# Antibody Fv variants against S-adenosylmethionine decarboxylase

The target is S-adenosylmethionine decarboxylase from Actinomycetes: MTTPETDVEREIRAMVADATRLDPEYLAGLPADTELFGPQIALTSLAGVALLAAVKKRYDVDVADLDIGLDSLESIGTLARFVTRVIHPDAP

The starting antibody Fv is: VH: QVQLVQSGAEVKKPGASVKVSCKASGYNLTFSAIHWVRQAPGQGLEWMGRIILDDGDTKYAPRLQDRVTMTRDTSTSTVYMELSSLRSEDTAVYYCARYITKGPDYWGQGTTVTVSS VL: DVVMTQSPLSLPVTLGQPASISCKSSQSLPNFLQKLGMNWFQQRPGQSPRRLIYEVSKRDSGVPDRFSGSGSGTDFTLKISRVEAEDVGVYYCMQYLIGSVTFGQGTRLEIK

A model of the two together, with the target as the first chain:
């Protein structure tokens, strides 16, 4: 099943892989609730800046400027859900 | 015009519970987080937790997580904070607040909760 | 468990003189997260708090330019270039961290 959130999550995982230089297959296997700053991903400041830049470039979403943007950086899934809600505000 | 309006003052006995409401109006509530912050007499601000209106997701301060519950009713744009097993040190003014990165923050008027026997 | 430590806790100031308030975080985060979540609040007597500074150094709309913020790493400062009578109140630093919010103890500013 494909939803807007599932499509965004797939792209977020690719952006995380690019930013961290982790194996894309490894990231594809992680649960969505895996913490971006937890030991399995260990997002650094440089990788975090690159990730946010990629999100801005792909979706025109500036995560830092929005009401709950900082909370969205908890996990892969929270970021994907947040971006999806911004770009599809009317979707259920 | 953005407003957060809280329920009125409460007097409770030790061991009871209190439920404070915060009604939000005047803006689109999508992506809104409502925080609860309390302030004991003569003391500083203590963050209690927050709830995200869209999905009801909550985070609580670790010192309170066993006693605090936050809920929302999207049809009335209202959030609730319930604190159980009250003690005298829970006497405080309880604020709801909306934090946003850009634009002014918004605070409720505060709700005084007094815990005494 | 993050602690935000303010100094001084009490700050008597002569009208028209500068004031400076320090805030130290017990936890270092990646610089971009720390910058995004670093705020200063003012609480005037009898009022709810209001934010003055976000992202370390950015003033909220309507905040006078005599207020400025700075800092990096774990050390942050709020400065008032010339204190006015309306500045009386308590000032709090606040760090918005992933999953939590922490306030400093507050600095009480008074006119002496």
């Amino acid at each position: 099943m494909t939803t807007p959130e599932t499509d965004v999550e797939r792209e977020i995982r690719a952006m995380v892989a690019d930013a961290t230089r982790l194996d894309p297959e490894y990231l594809a296997g992680l649960p969505a609730d895996t913490e971006l700053f937890g030991p399995q991903i260990a997002l650094t400041s440089l990788a975090g800046v690159a990730l946010l830049a990629a999100v801005k470039k792909r979706y025109d979403v500036d995560v830092a400027d929005l009401d709950i943007g900082l909370d969205s950086l908890e996990s892969i899934g929270t970021l994907a859900r947040f971006v999806t809600r911004v770009i599809h505000p009317d979707a259920p | 015009q953005v407003q957060l309006v809280q329920s009125g003052a409460e007097v409770k006995k030790p061991g009871a519970s209190v439920k404070v409401s915060c009604k939000a109006s005047g803006y689109n509530l999508t992506f809104s987080a409502i925080h609860w912050v309390r302030q004991a007499p003569g003391q500083g601000l203590e963050w209690m937790g927050r709830i995200i209106l869209d999905d009801g997701d909550t985070k609580y301060a670790p010192r309170l997580q066993d006693r605090v519950t936050m809920t929302r009713d999207t049809s009335t744009s209202t959030v609730y904070m319930e604190l159980s097993s009250l003690r005298s040190e829970d006497t405080a003014v309880y604020y709801c607040a909306r934090y946003i990165t850009k634009g002014p923050d918004y605070w409720g008027q505060g709700t005084t909760v007094t815990v005494s026997s | 468990d993050v602690v935000m430590t303010q100094s001084p806790l009490s700050l008597p100031v002569t009208l028209g003189q500068p004031a400076s308030i320090s805030c130290k975080s017990s936890q270092s985060l990646p610089n971009f997260l720390q910058k995004l979540g670093m705020n200063w609040f003012q609480q005037r007597p009898g009022q709810s708090p209001r934010r003055l500074i976000y992202e370390v150094s950015k003033r909220d709309s309507g905040v006078p330019d005599r207020f400025s913020g700075s800092g990096s790493g774990t050390d942050f400062t709020l400065k008032i270039s010339r204190v006015e009578a309306e500045d009386v109140g308590v000032y709090y630093c606040m760090q918005y961290l992933i999953g939590s919010v922490t306030f400093g103890q507050g600095t009480r500013l008074e006119i002496k």

Every structure and outcome here comes from computation, and no binding has been measured.

## Around target D71 and E74

Problem: With antibody residues prefixed H: or L: and numbered sequentially along each chain, and target residues unprefixed, what does L:Y96K do in CDR-L3?

Solution: The candidate ranks better than the start and becomes the baseline. Tyrosine rests against L70 and D71 and hydrogen-bonds to D71, whereas lysine keeps only the L70 contact in this model. The contacts alone do not explain the gain, though a positive charge plausibly suits these acidic surroundings.

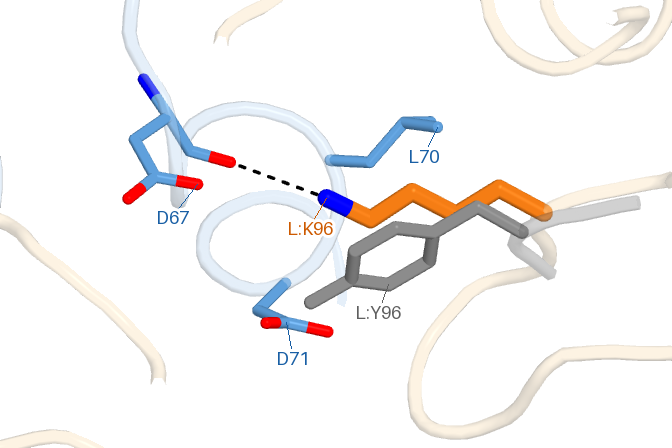
L:Y96K is shown near D67, L70 and D71, with the old side chain gray, the new one orange and target residues blue. Each close-up shows one of several predicted models, with close polar atoms joined by dashes; only those that persist from model to model count as bonds in the text.

Problem: How does L:G99N, further along CDR-L3, compare?

Solution: It ranks better and is carried forward. Asparagine keeps glycine's backbone hydrogen bond to D71, adds packing there and hydrogen-bonds to E74. These additions appear to outweigh the loss of the H:K59 salt bridge to E74 and the L:L36 contact with L70.

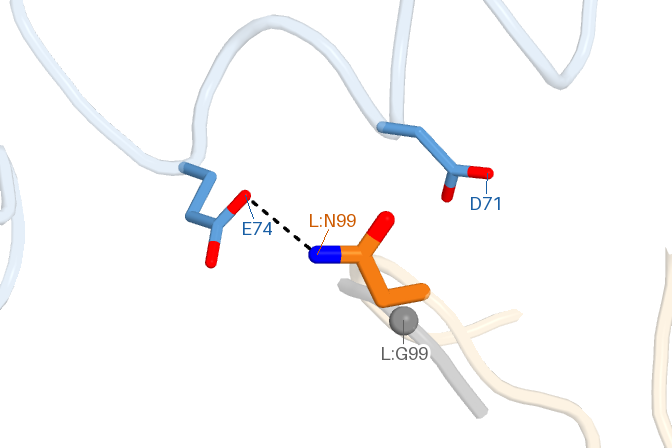
L:G99N is shown with target D71 and E74.

Problem: What happens when H:F31R in CDR-H1 is paired with H:R50L in CDR-H2?

Solution: The pair ranks far worse, so the baseline stands. H:R31 keeps phenylalanine's contacts with R85 and V86 and hydrogen-bonds to the R85 backbone, but leaves L66 and I68. H:L50 only grazes D71, where arginine forms a salt bridge. Losing that bridge is a plausible cost, although neither mutation is tested alone.

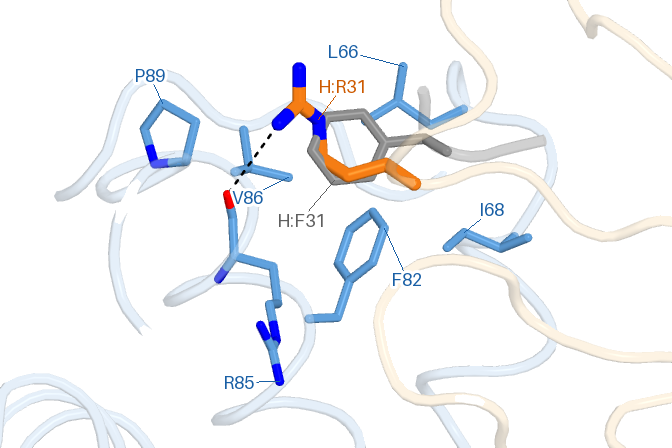
H:F31R is shown among target residues including L66, I68, R85 and V86.

Problem: Where does L:N99L in CDR-L3 rank?

Solution: This candidate ranks worse, and asparagine stays. Leucine lies against E74 without hydrogen-bonding to it, and the backbone bond and packing with D71 disappear. H:K59 regains its salt bridge to E74, but that seems a poor exchange for a polar residue engaging both acids.

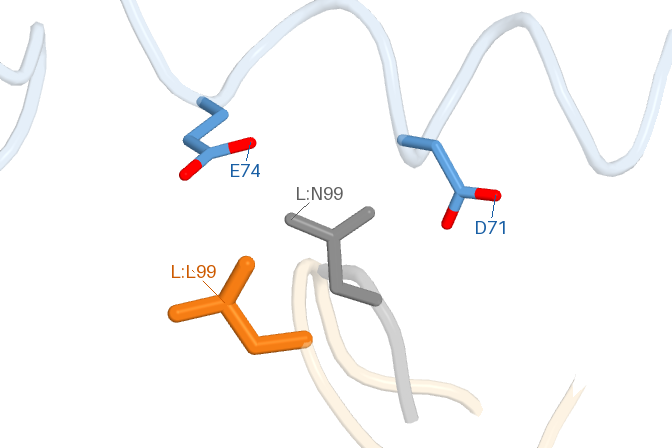
L:N99L is shown beside target D71 and E74.

## The CDR1 loops and CDR-L3

Problem: How do L:P30L and L:F32H fare together in CDR-L1?

Solution: They rank worse and are dropped. L:L30 keeps proline's contact with F37 but loses S45. L:H32 touches and hydrogen-bonds to S45, whereas phenylalanine also covers F37, G48 and V49. Although L:L33 picks up S45, thinner coverage of this largely nonpolar patch probably hurts, with each mutation's share unknown.

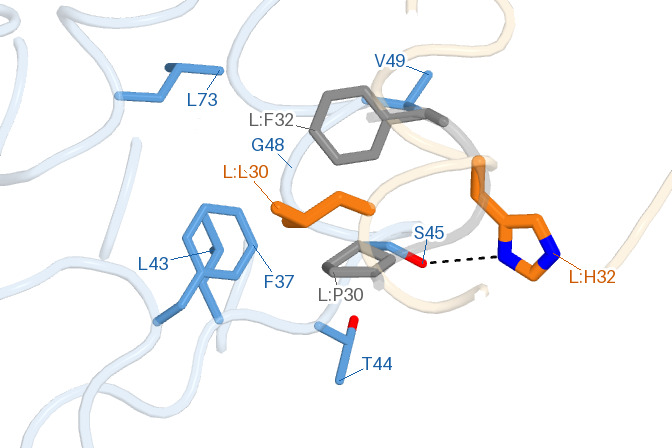
L:P30L and L:F32H are shown around target F37, S45, G48 and V49.

Problem: What is the effect of H:H35K in CDR-H1?

Solution: The ranking is far worse, and histidine is retained. Its hydrogen bond to D67 becomes a lysine salt bridge, and L:L36 gains contact with L70, so the contacts do not account for the drop. Perhaps the compact ring fits a space where a long, charged side chain is costly.

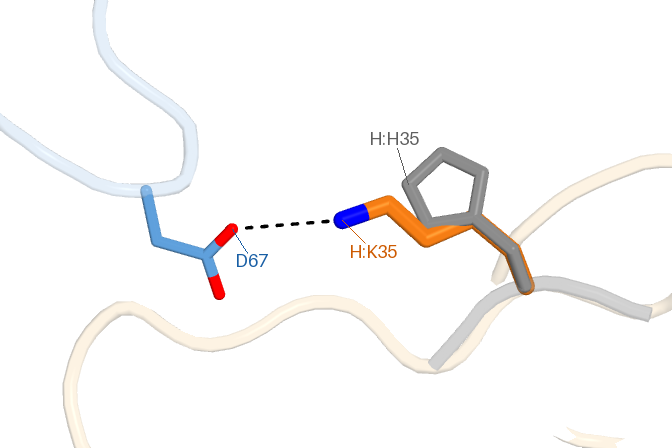
H:H35K is shown next to target D67.

Problem: What follows from H:F31D in the same loop?

Solution: The candidate is about level with the baseline, which keeps phenylalanine. The ring lies against L66, I68, R85 and V86, while aspartate merely brushes L66 and I68. Elsewhere, L:L36 gains L70. The ring's packing apparently contributes less than its extent suggests.

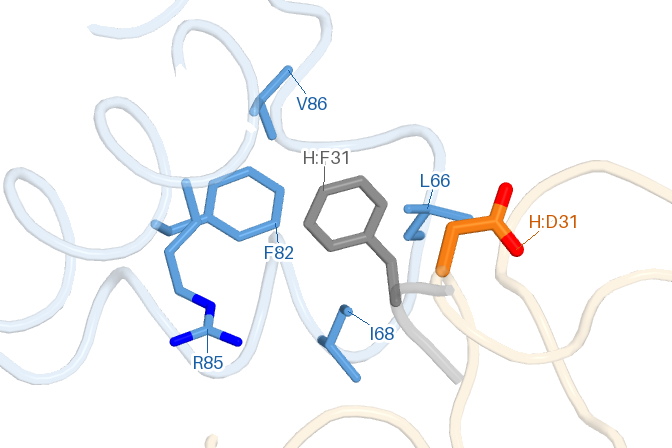
H:F31D is shown with target L66, I68, F82, R85 and V86.

Problem: How does the design respond to H:A33F, also in CDR-H1?

Solution: It ranks far worse, so alanine stays. Alanine hardly reaches D67 and I68, whereas phenylalanine presses against both and against D71, and L:N99 loses its packing with D71. The bulky ring probably crowds acidic groups that are better served by polar partners.

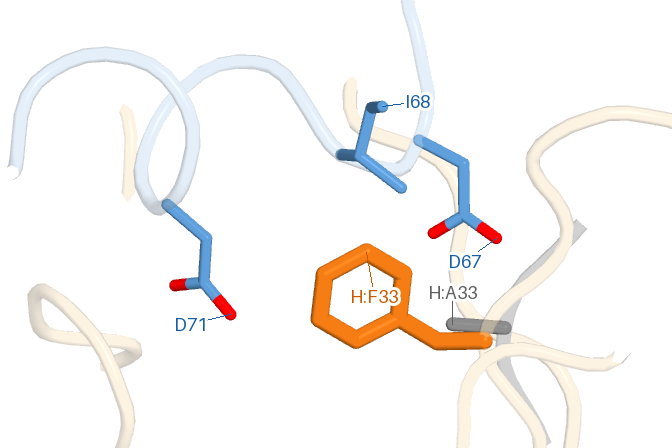
H:A33F is shown near target D67, I68 and D71.

Problem: What does L:K96N do in CDR-L3?

Solution: The mutation ranks far worse and is discarded. In the current baseline, lysine lies along D67 and forms a salt bridge with D71, while asparagine only skims L70. L:N99 also loses its backbone bond and packing with D71, despite gaining packing with E74. Lysine outranks both tyrosine and asparagine here, which suggests that reach and positive charge together matter.

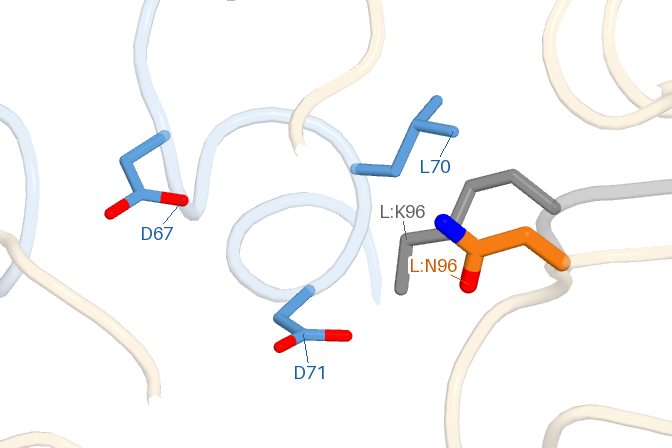
L:K96N is shown with target D67, L70 and D71.

Problem: How does L:P30Y in CDR-L1 compare with the baseline?

Solution: It ranks far worse, and proline remains. Proline nestles against F37 and S45, but the candidate cannot be placed reliably on the target, so tyrosine's contacts are unknown. A small, rigid residue may help hold this loop in shape.

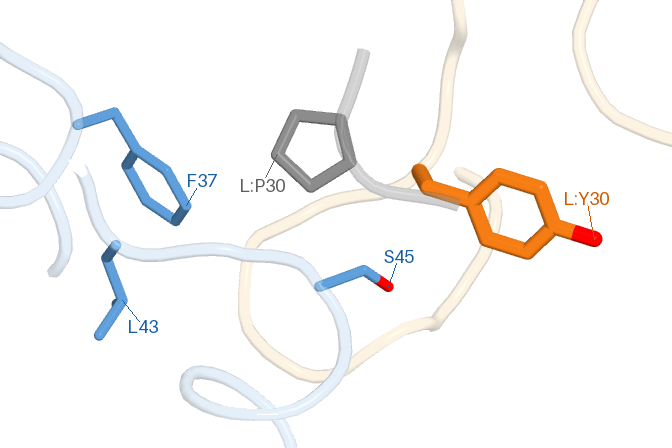
L:P30Y is shown laid onto the earlier design's pose, near target F37, L43 and S45.

## The heavy-chain loops near D65, D67 and R85

Problem: What comes of H:Y99H in CDR-H3?

Solution: The ranking hardly moves, and tyrosine is kept. Tyrosine sits against D67, while histidine makes only glancing contact with L66 and D67, and L:L36 gains L70. A smaller ring seems adequate at this position.

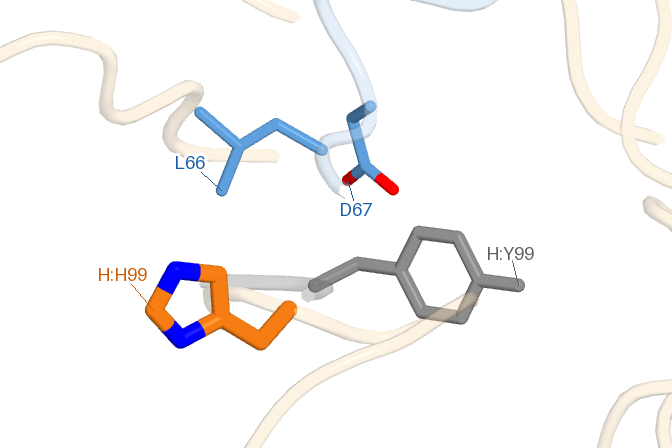
H:Y99H is shown beside target L66 and D67.

Problem: Where does H:F31Y in CDR-H1 place the design?

Solution: It ranks about the same, leaving the baseline unchanged. Tyrosine preserves the packing with L66, I68, R85 and V86 and adds a hydrogen bond to the R85 backbone, while L:L36 again reaches L70. Since aspartate also ties, this position appears tolerant of quite different chemistry.

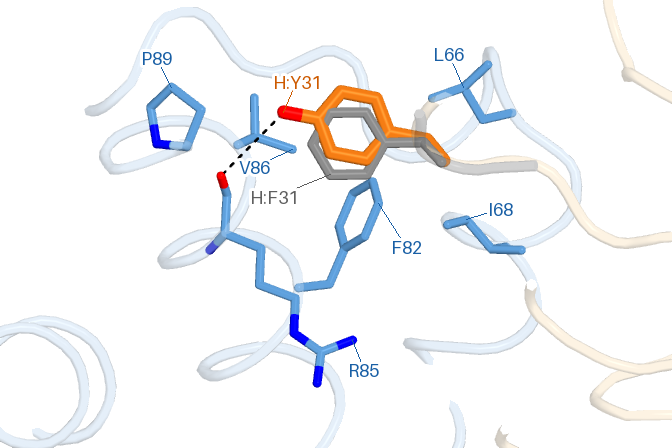
H:F31Y is shown among target residues including L66, I68, R85 and V86.

Problem: What if H:D55W in CDR-H2 accompanies L:K96N in CDR-L3?

Solution: The combination ranks far worse and is not kept. Tryptophan spreads over R81, F82 and R85 but gives up aspartate's salt bridge to R85. L:N96 has no stable target contact in place of lysine's with D67 and D71. Because L:K96N alone ranks far worse, it could explain the result, and the effect of tryptophan remains unclear.

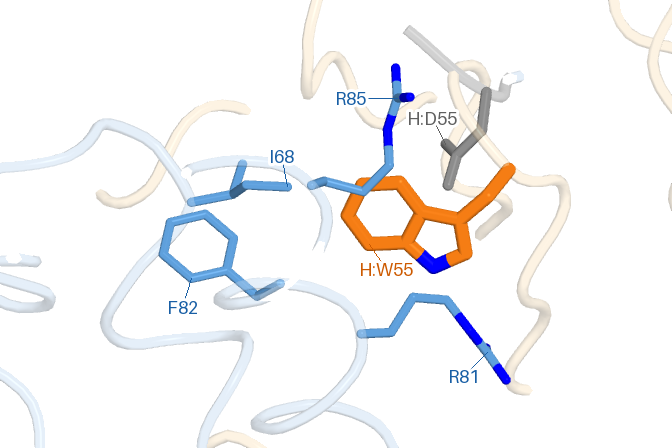
H:D55W is shown with target I68, R81, F82 and R85.

Problem: How do the CDR-H3 mutations H:T101I and H:K102R fare together?

Solution: This candidate ranks better, and both mutations enter the baseline. Isoleucine keeps threonine's contacts with L66 and L70, adding D67 and a backbone-to-backbone hydrogen bond with D65. Arginine retains lysine's packing and backbone bond with D65 and adds a salt bridge. Nearby, H:I100 gains L66 and L:L33 gains L70. Fuller nonpolar packing and charge pairing may both help, but their contributions cannot be separated.

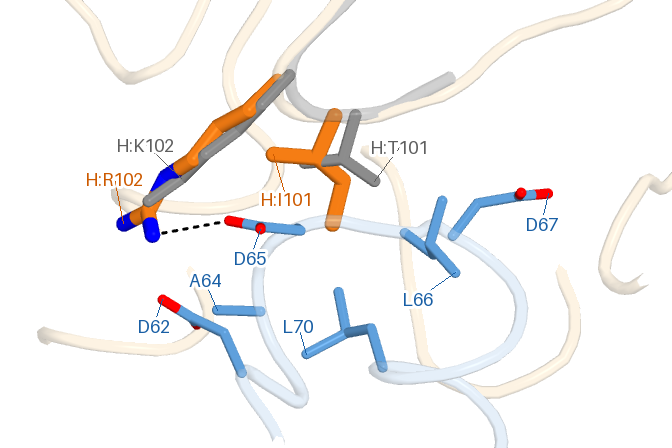
H:T101I and H:K102R are shown around target D65, L66, D67 and L70.

## The surfaces around F37 and D67

Problem: What is the result of L:I98N in CDR-L3?

Solution: The design ranks far worse, so isoleucine stays. Isoleucine fits against F37, D71, L73 and E74, whereas asparagine finds no lasting partner on the target. L:N99 also loses its backbone bond to D71. A polar amide is probably a poor match for the hydrophobic surface of F37 and L73.

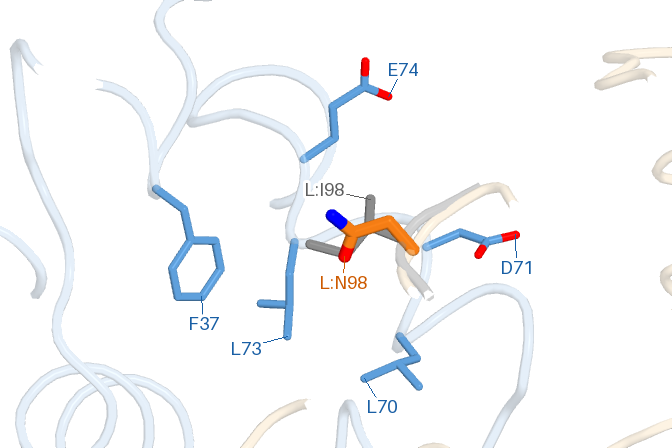
L:I98N is shown with target F37, L70, D71, L73 and E74.

Problem: How does H:Y99G in CDR-H3 rank?

Solution: It ranks worse and is set aside. Glycine loses tyrosine's contact with D67, and H:I101 lets go of D65, L66 and L70, although H:R102 gains a hydrogen bond to the A64 backbone. Given that histidine is tolerated, a ring here may support the loop's shape in a way flexible glycine cannot.

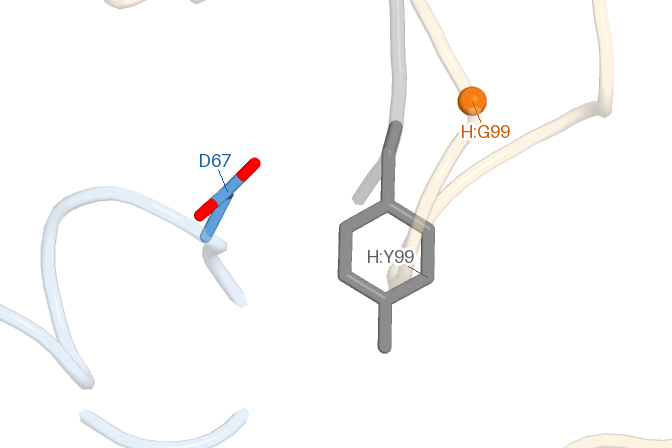
H:Y99G is shown next to target D67.

Problem: What happens with L:F32N and L:L33F together in CDR-L1?

Solution: The pair ranks worse, and the baseline holds. L:F32 covers F37, S45, G48, V49, L52 and L73, while asparagine keeps just the V49 contact and the backbone bond to S45. L:F33 retains leucine's F37 contact and takes over much of that patch, but leaves L70. Moving the ring along the loop apparently fails to replace the original pairing, though neither mutation is isolated.

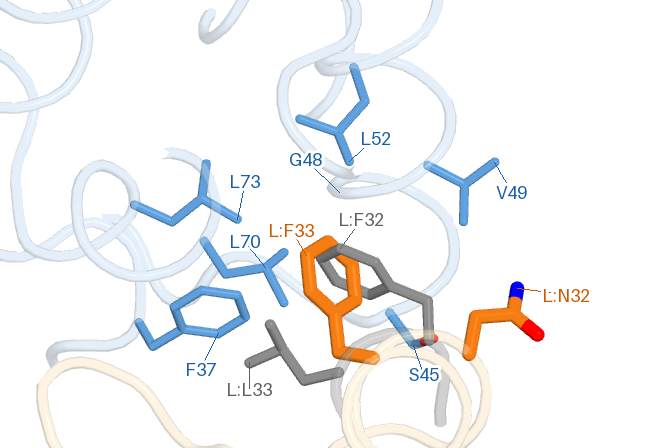
L:F32N and L:L33F are shown around target F37, S45, V49, L52, L70 and L73.

Problem: How does H:S32K in CDR-H1 combine with H:I101S in CDR-H3?

Solution: Together they rank far worse, and neither is adopted. H:S32 scarcely meets I68, while lysine reaches D67. H:S101 only brushes A64, losing isoleucine's backbone bond to D65 and its packing with L66, D67 and L70. D67 gains a salt bridge from H:R98 but loses H:H35 and H:Y99. Either the lost packing or this rearrangement could be responsible.

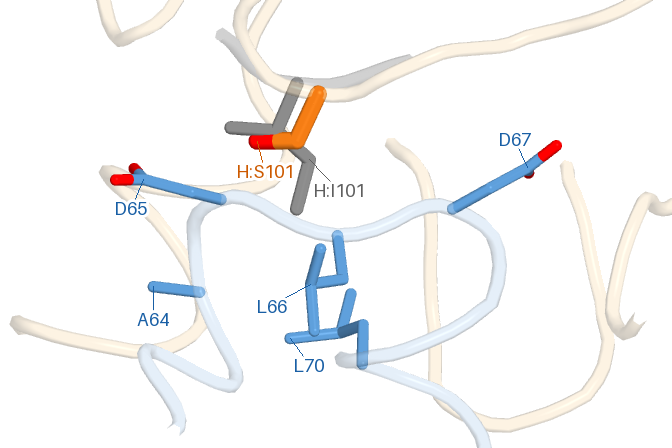
H:I101S is shown with target A64, D65, L66, D67 and L70.

## The whole interface

The best design carries L:Y96K, L:G99N, H:T101I and H:K102R. It ranks far better than the start, and its interface is predicted with confidence.

Its sequence is: VH: QVQLVQSGAEVKKPGASVKVSCKASGYNLTFSAIHWVRQAPGQGLEWMGRIILDDGDTKYAPRLQDRVTMTRDTSTSTVYMELSSLRSEDTAVYYCARYIIRGPDYWGQGTTVTVSS VL: DVVMTQSPLSLPVTLGQPASISCKSSQSLPNFLQKLGMNWFQQRPGQSPRRLIYEVSKRDSGVPDRFSGSGSGTDFTLKISRVEAEDVGVYYCMQKLINSVTFGQGTRLEIK

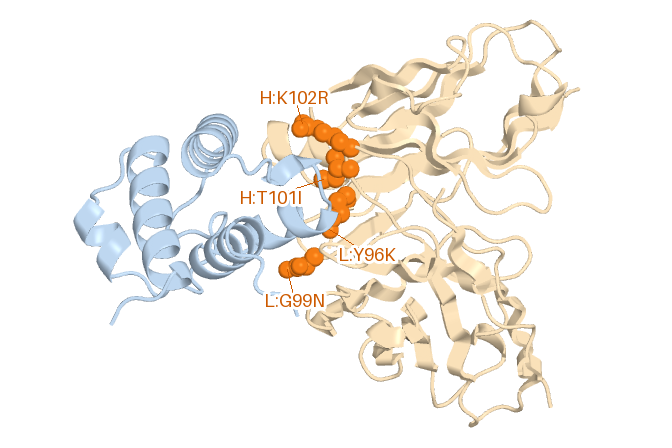
The final complex is shown with the target pale blue, the binder pale orange and the side chains that differ from the start as orange spheres.

Along the acidic stretch from D65 to E74, the predictions favor well-placed positive and polar side chains. L:K96 and H:R50 pair with D71, H:R102 pairs with D65, H:H35 hydrogen-bonds to D67, and L:N99 links D71 with E74. Single mutations support L:K96, L:N99 and H:H35, while the evidence for the arginines comes from paired changes.

On the nonpolar surfaces, the predictions favor hydrophobic partners: L:I98 against F37 and L73, compact L:P30 beside F37, aromatic L:F32 with L:L33 next to it, and probably H:I101 against L66 and L70. Either tyrosine or histidine serves at H:99, and H:31 accepts phenylalanine, tyrosine or aspartate.

The predictions disfavor a bulky ring at H:33 or L:30, glycine at H:99, leucine at L:99, and asparagine at L:96 or L:98. They also disfavor lysine at H:35 despite its salt bridge, so even on this acidic surface a positive charge is expected to help only where the side chain fits.